# Fitting an antibody Fv to a DUF3791 domain

The site in question mixes aromatic and aliphatic side chains with acidic ones, on helices and a short connecting loop. A binder has to cover the greasy patches without leaving nearby charges and backbone groups stripped of water and short of partners. The target is a DUF3791 domain-containing protein from Bacteroidales, and the binder is an antibody Fv.

Target sequence: MNKEQQDKAMFVSFCIEQYAKAKNMATEDVVNLFEQYGIAEHFCEFYDVLHTQGGQWLVEEIDKMINERRK

Starting Fv: VH: QVQLVQSGAEVKKPGASVKVSCKASGYTITDHPINWMRQAPGQGLEWMGWIFAFFDEIKYADKFQGRVTFTLDTSISTAYMELSRLRSDDTAVYYCARGSDSLPGLLYWGQGTLVTVSS VL: DVVMTQSPLSLPVTLGQPASISCRSSQSLDSPLERALLHWYLQKPGQSPQLLIYKASDRASGVPDRFSGSGSGTDFTLKISRVEAEDVGVYYCMQRAGSSYTFGQGTKLEIK

Computed backbone of the complex, before any changes:
């Protein structure tokens, strides 16, 4: 796995942890939620923009994405 | 409270280098990118790049590639911008800035450092 | 690189009247997040820039509601519904696309 793939994986793991903490959820439940709504793929695709953003902002963006994708 | 405090004004001759410091307080300096901008007298803002220690990552704007170096000393929570081979049109106020946890964009700015390049 | 073009570059306004500043990008700033990644800054005389509007339309903390932002894609606008003396300064749009940042040239707002 090259550095780009490692950095993206680390960023997705960071997002899972931030979201789990913010929502008081178990990590495995957040992983399943992210898989259900394609969150990990999205954050990898837009890594260059997203990885420099703050953790609280990222949690809010994930909430918005899930809400939009549930419809 | 997040604060960014920059080093004092510098006067340099063409061909020299300058190193501006940006001391961060109120957070762990590795957790957010530090952006560098400059503003020539009477001119607009110009982005120079950023350093983000958490990802071991540095980005330089194309215009400054090869002349600018960003470094970070975490033991004293200080970022540095070094600009080499100075020209008179490098005379500007140099700023450091970072975003916040909740807002995109550059929320916290240093007070600026005037660098004057004259013969 | 993305080029940001502001108009007007100079904006004299009568106190209490509205003001409007345009910012155009050379390529779309929209993302699948359905958010413009454009921000507005005000630099008051003798001060560092301060964030006014983020994501094209959201006001930063403490920014009065007479400031509003709008736009998407390549065209963005900052409006001030009633200009006050404290609004004097230079307004910059800044794009955030990918890992790069670019500022517009600035719009100098003055009271006539």
């Amino acid at each position: 796995m090259n550095k780009e793939q490692q950095d993206k994986a680390m960023f997705v793991s960071f997002c899972i942890e931030q979201y789990a903490k913010a929502k008081n959820m178990a990590t495995e439940d957040v992983v399943n939620l992210f898989e259900q709504y394609g969150i990990a793929e999205h954050f990898c695709e837009f890594y260059d923009v997203l990885h420099t953003q703050g953790g609280q902002w990222l949690v809010e963006e994930i909430d918005k994405m899930i809400n939009e994708r549930r419809k | 409270q997040v604060q960014l405090v920059q080093s004092g004004a510098e006067v340099k001759k063409p061909g020299a280098s300058v190193k501006v410091s940006c001391k961060a307080s109120g957070y762990t300096i590795t957790d957010h990118p530090i952006n560098w901008m400059r503003q020539a007298p009477g001119q607009g803002l110009e982005w120079m790049g950023w350093i983000f220690a958490f990802f071991d990552e540095i980005k330089y704007a194309d215009k400054f590639q090869g002349r600018v170096t960003f470094t970070l000393d975490t033991s004293i929570s200080t970022a540095y911008m070094e600009l080499s081979r100075l020209r008179s049109d490098d005379t500007a106020v140099y700023y450091c800035a970072r975003g916040s946890d909740s807002l995109p964009g550059l929320l916290y700015w240093g007070q600026g450092t005037l660098v004057t390049v004259s013969s | 690189d993305v080029v940001m073009t502001q108009s007007p570059l100079s904006l004299p306004v009568t106190l209490g009247q509205p003001a409007s500043i345009s910012c155009r990008s050379s390529q779309s700033l929209d993302s699948p997040l359905e958010r413009a990644l454009l921000h507005w800054y005000l630099q008051k005389p003798g001060q560092s820039p301060q964030l006014l509007i983020y994501k094209a339309s959201d006001r930063a903390s403490g920014v009065p509601d007479r400031f509003s932002g709008s736009g998407s894609g390549t065209d963005f606008t900052l409006k001030i519904s009633r200009v006050e003396a404290e609004d004097v300064g230079v307004y910059y749009c800044m794009q955030r696309a990918g890992s790069s940042y670019t500022f517009g040239q600035g719009t100098k707002l003055e009271i006539k």

Every structure and binding verdict here comes from computation rather than experiment. Numbering runs sequentially along each chain and follows no antibody convention. Each candidate is built on the current lead and compared with it.

## 1. Heavy F55Y

Honestly, the heavy F55Y mutant looks like an improvement in predicted binding. In CDR-H2, the phenylalanine lies against target D7, M10, F11 and H51, while its backbone hydrogen-bonds to target K3. Tyrosine keeps all of this, so the contacts alone do not explain the gain. Its hydroxyl may simply suit a patch with polar neighbours. This candidate becomes the current lead.

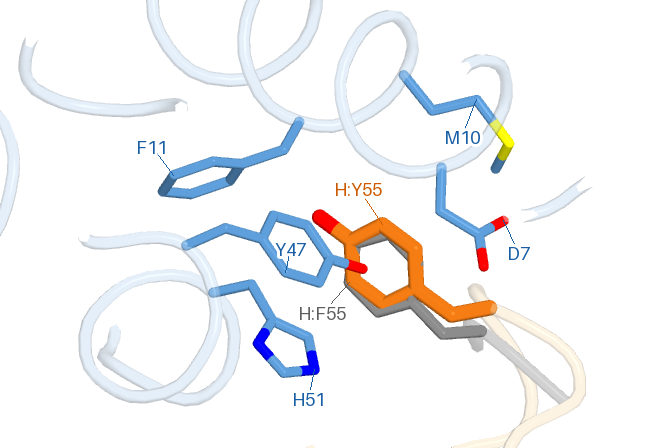
Heavy F55Y, with the old side chain gray, the new one orange, and target D7, M10, F11, Y47 and H51 blue. Here and below, any dashes link polar atoms that lie close in one sampled model; the text goes by what most predictions agree on, which may be fewer bonds.

## 2. Heavy Y55Q and heavy D101S

Think of heavy Y55Q with heavy D101S as a large downgrade to predicted binding. The first substitution removes the ring beside target M10 and F11. The second alters a CDR-H3 residue that rests against target Q56 and makes main-chain hydrogen bonds with target Q56 and W57. The candidate cannot be placed reliably, so its contacts are unknown, and the blame cannot be divided between the substitutions. Neither is kept.

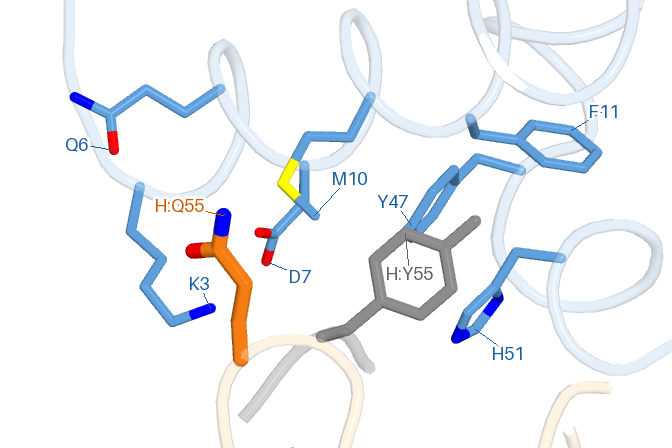
Heavy Y55Q laid onto the lead's pose, near target K3, D7, M10, F11 and H51.

## 3. Heavy E57S

Heavy E57S is predicted to make the Fv a far looser binder than the current lead. This CDR-H2 glutamate hydrogen-bonds to target H51, which also touches heavy F52 and Y55. No trustworthy pose emerges with serine. My inference is that a short, neutral side chain cannot replace a carboxylate reaching out to the imidazole. The glutamate stays.

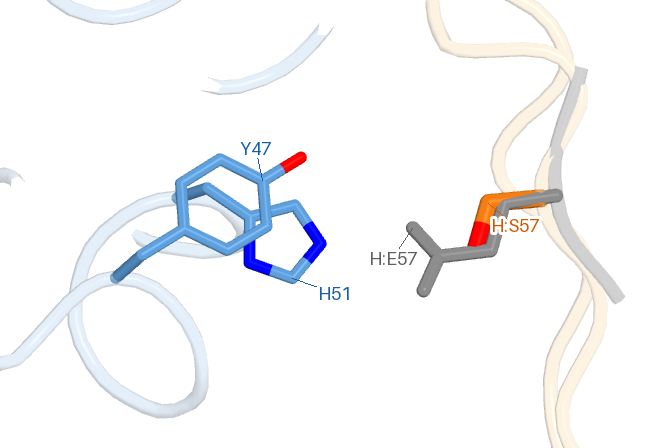
Heavy E57S overlaid on the lead's pose, with target Y47 and H51.

## 4. Heavy Y55I

For the heavy Y55I variant, predicted affinity falls steeply relative to the current lead. Its binding geometry is too uncertain to read, but this time the loss belongs to heavy position 55 alone. Isoleucine is hydrophobic, so greasiness seems insufficient. A branched side chain probably cannot spread across target M10, F11 and H51 as a flat ring does. Tyrosine is retained.

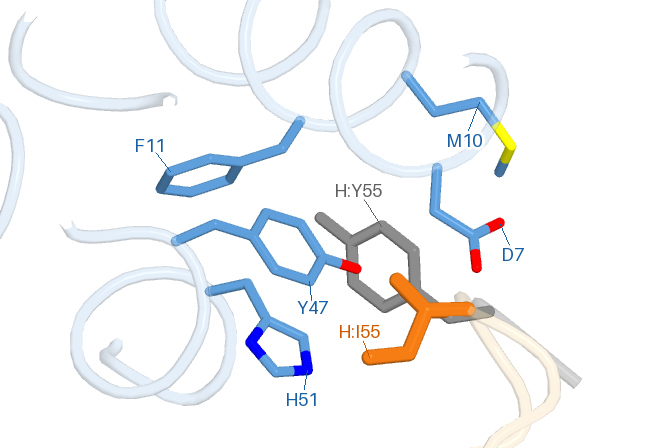
Heavy Y55I laid onto the lead's pose, among target D7, M10, F11, Y47 and H51.

## 5. Heavy D101E

Relative to the current lead, heavy D101E makes the modelled interaction neither stronger nor weaker. The main-chain bonds from CDR-H3 to target Q56 and W57 survive. Glutamate gives up the packing against target Q56 but hydrogen-bonds to the backbone of target G55, and elsewhere light R96 gains packing and a hydrogen bond with target V49. The site appears to accept a longer acid without profiting from it, so aspartate stays.

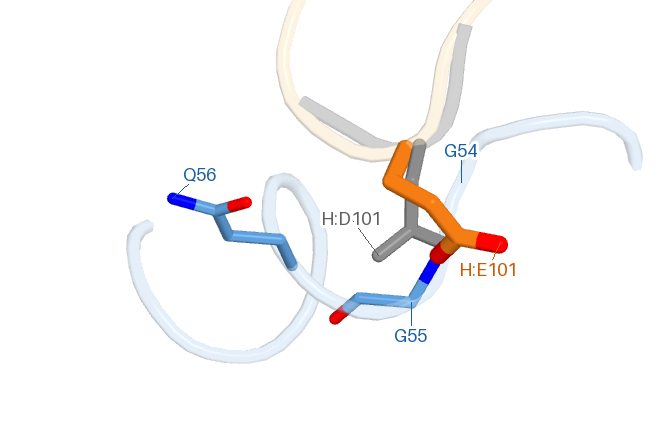
Heavy D101E beside target G54, G55 and Q56.

## 6. Heavy D56E

The heavy D56E mutant looks like a wash in the prediction. Although it sits between heavy Y55 and E57 in CDR-H2, this residue only grazes target K3, whether it is aspartate or glutamate. The opposite charges might suggest a salt bridge, but the extra methylene does not produce one. The lead is unchanged.

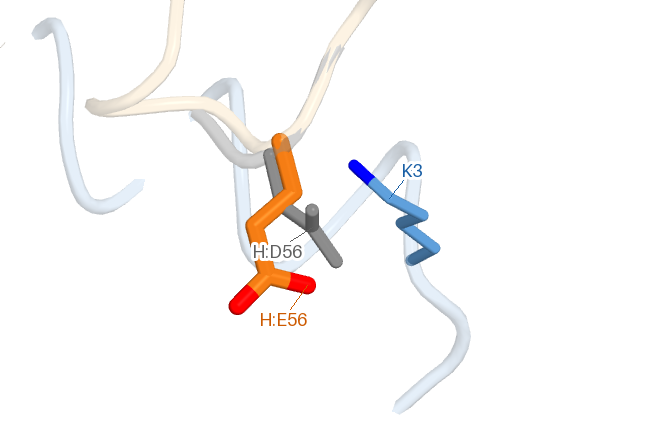
Heavy D56E with target K3.

## 7. Heavy E57Y and heavy D101L

Think of heavy E57Y plus heavy D101L as a severe downgrade to computed binding. Bulky neutral residues replace the acid that bonds to target H51 and the acid that lies against target Q56, and the model finds no dependable arrangement for the complex. The earlier serine result makes heavy position 57 a reasonable suspect, although leucine in CDR-H3 could contribute too. Both substitutions are dropped.

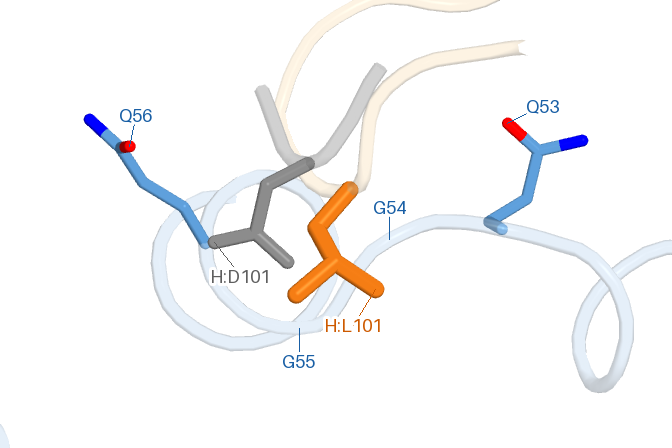
Heavy D101L overlaid on the lead's pose, with target Q53, G54, G55 and Q56.

## 8. Heavy D101S and light L33S

Heavy D101S with light L33S is expected to give a much looser binder than the current lead. In the lead, light L33 of CDR-L1 nestles among target H42, F46, V49 and L50, a largely nonpolar patch that serine would probably cover poorly. The CDR-H3 carboxylate disappears as well, however, and the new contacts cannot be established, so the cost of either change alone is unknown. The lead stands.

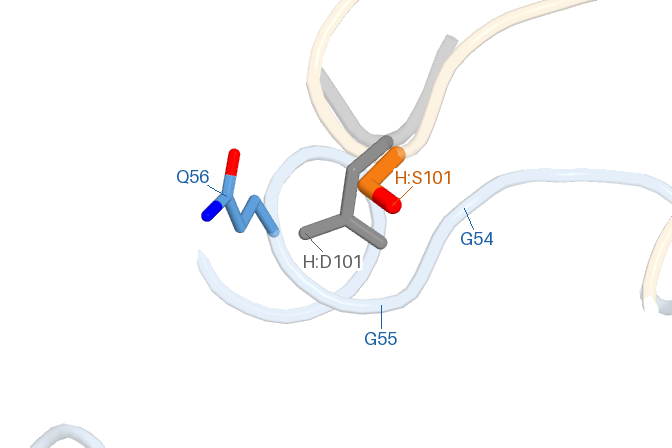
Heavy D101S next to target G54, G55 and Q56.

## 9. Light R96L

For the light R96L variant, predicted affinity rises above that of the current lead. The CDR-L3 arginine hydrogen-bonds to target T52, whereas leucine gives up that bond and sits against target V49. A salt bridge also appears between light K55 and target E61. Nonpolar contact with the valine may be worth more than the lost bond, though the salt bridge could share the credit. Light R96L is carried forward.

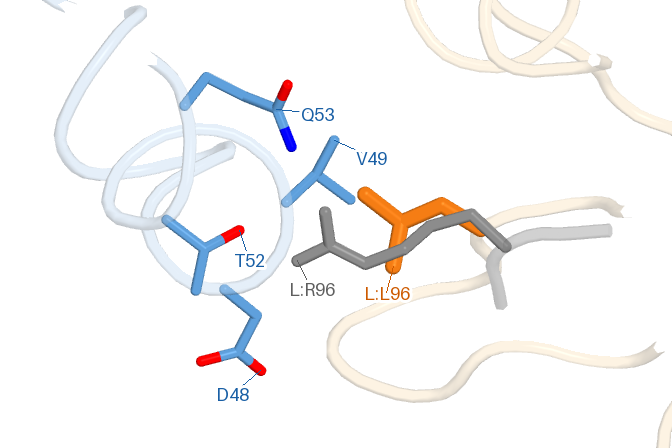
Light R96L with target D48, V49, T52 and Q53.

## 10. Heavy H32F and light A56V

Relative to the current lead, heavy H32F and light A56V together make the predicted interaction stronger. In CDR-H1, the histidine has no persistent target contact, and phenylalanine merely brushes target G54. In CDR-L2, neither alanine nor valine steadily engages the target.

The other changes are indirect. Heavy D101 gains hydrogen bonds to the backbone of target G55 and Q56, and the backbone of light P32 bonds to target H42. Meanwhile, light L33 leaves target L50 and light K55 leaves target W57. The loops may be settling differently, but neither substitution can be credited alone. Both enter the lead.

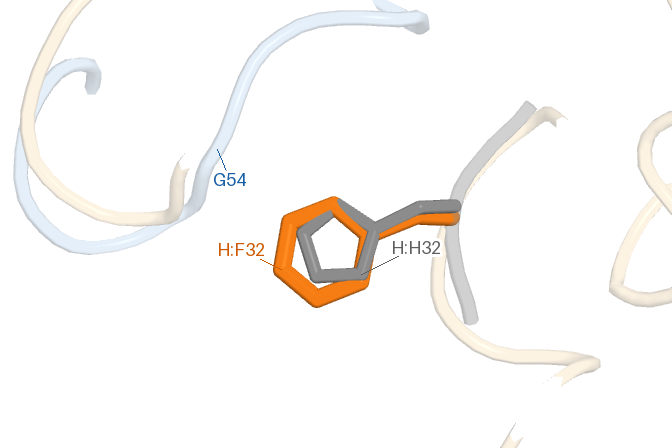
Heavy H32F beside target G54.

## 11. Light L96K

Honestly, the light L96K mutant looks like a wash for modelled binding. Lysine keeps the contact with target V49, presumably through its methylenes, and restores the hydrogen bond to target T52. A positive charge is therefore tolerated in this part of CDR-L3, and arginine's poorer showing may reflect the shape of its guanidinium. The recovered bond perhaps only repays the cost of desolvating the amine. Leucine stays.

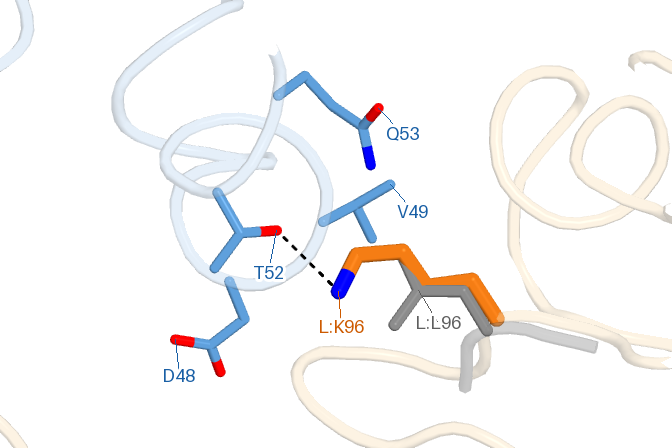
Light L96K among target D48, V49, T52 and Q53.

## 12. Heavy Y55F

Think of heavy Y55F as a downgrade to predicted binding. Phenylalanine preserves the backbone bond to target K3 and the contacts with target D7, M10, F11 and H51, and even adds target Y47. Again the contacts do not account for the ranking, but the preference for tyrosine now holds in two different backgrounds. The lead keeps its hydroxyl.

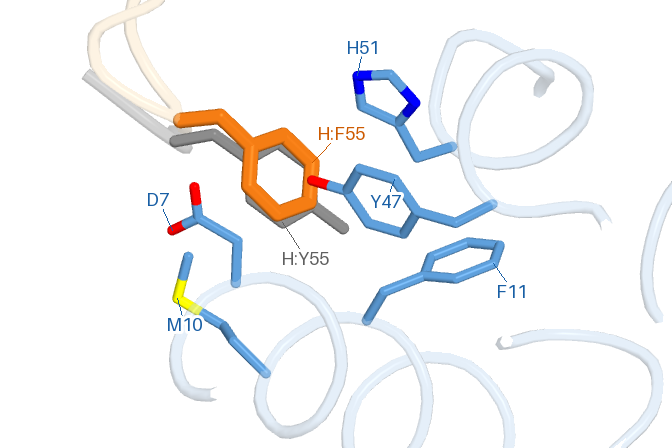
Heavy Y55F with target D7, M10, F11, Y47 and H51.

## 13. Light E34L

Light E34L is predicted to leave the Fv neither tighter nor looser than the current lead. The CDR-L1 glutamate makes no lasting contact, while leucine reaches target V49. In exchange, nearby light P32 loses its backbone bond to target H42 and its packing against target F46 and V49. The loop seems to trade one grip for another, and the substitution is not adopted.

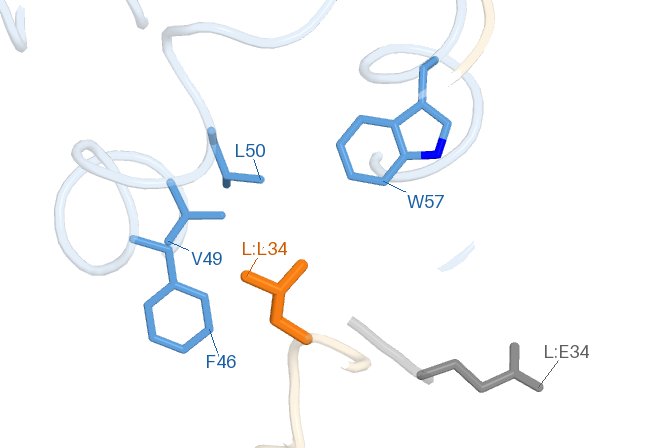
Light E34L, with the earlier binder laid onto the new pose, near target F46, V49, L50 and W57.

## 14. Heavy Y55I

For heavy Y55I, now made in the updated lead, computed affinity again falls sharply. Tyrosine's seat against target D7, M10, F11 and H51 gives way to a complex that cannot be modelled with confidence. The substitutions adopted elsewhere evidently do not make up for the missing CDR-H2 ring, so tyrosine remains.

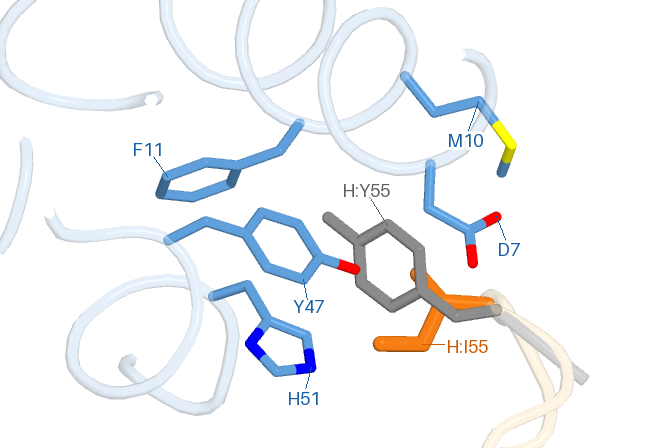
Heavy Y55I overlaid on the lead's pose, beside target D7, M10, F11, Y47 and H51.

## 15. Heavy D101T

Relative to the current lead, heavy D101T makes the modelled interaction weaker. Threonine preserves the main-chain pairing with target Q56 and W57, but loses the side-chain bonds to the backbone of target G55 and Q56, along with the packing against Q56. A new contact between light S99 and target D48 does not compensate. Since glutamate is tolerated in an earlier background, this stretch of backbone probably prefers a carboxylate as its acceptor. Aspartate is retained.

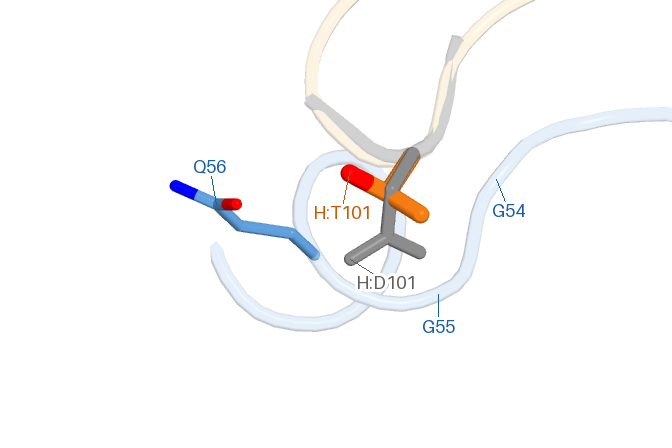
Heavy D101T with target G54, G55 and Q56.

## 16. Light S99G

For the light S99G variant, predicted affinity stays level with the current lead. The CDR-L3 serine only skims target D48, and glycine makes similarly glancing contact with target D48 and V49. The hydroxyl seems to contribute little at this edge of the interface. The lead does not change.

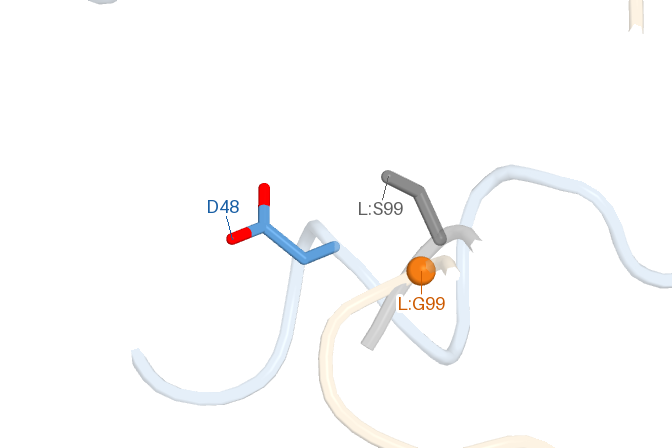
Light S99G next to target D48.

## What the target wants

The best design overall is candidate 10, which carries heavy H32F, heavy F55Y, light A56V and light R96L. Its predicted binding is far better than that of the starting Fv, and its interface is modelled with confidence.

Final Fv: VH: QVQLVQSGAEVKKPGASVKVSCKASGYTITDFPINWMRQAPGQGLEWMGWIFAFYDEIKYADKFQGRVTFTLDTSISTAYMELSRLRSDDTAVYYCARGSDSLPGLLYWGQGTLVTVSS VL: DVVMTQSPLSLPVTLGQPASISCRSSQSLDSPLERALLHWYLQKPGQSPQLLIYKVSDRASGVPDRFSGSGSGTDFTLKISRVEAEDVGVYYCMQLAGSSYTFGQGTKLEIK

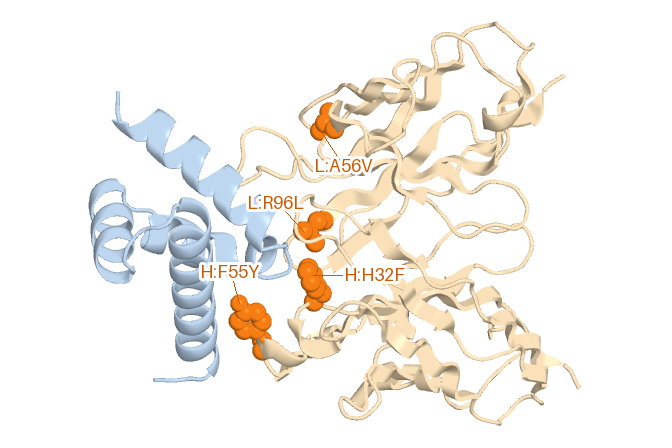
The whole final complex, with the target pale blue, the binder pale orange, and side chains that differ from the start as orange spheres.

On the heavy chain, the predictions favor an aromatic ring at position 55, preferably tyrosine, against target D7, M10, F11 and H51. They also favor glutamate at heavy 57 for target H51, and a carboxylate at heavy 101 facing the backbone around target G55 and Q56. Heavy P33, W50 and F52 surround target T52, though none of them is varied here.

On the light chain, they favor a residue at position 96 that lies against target V49, with leucine and lysine serving about equally. In the final model, light P32 covers target F46, V49 and L50, light L33 and L37 meet target W57, and light K55 pairs with target E61. Heavy F32 and light V56 are supported only as a pair.

The predictions argue against isoleucine at heavy 55, serine at heavy 57 and threonine at heavy 101, and less directly against shrinking light L33. The substitutions tried at heavy 56, light 34 and light 99 change little, so those positions appear to offer more freedom than the ring and the two acids on the heavy chain.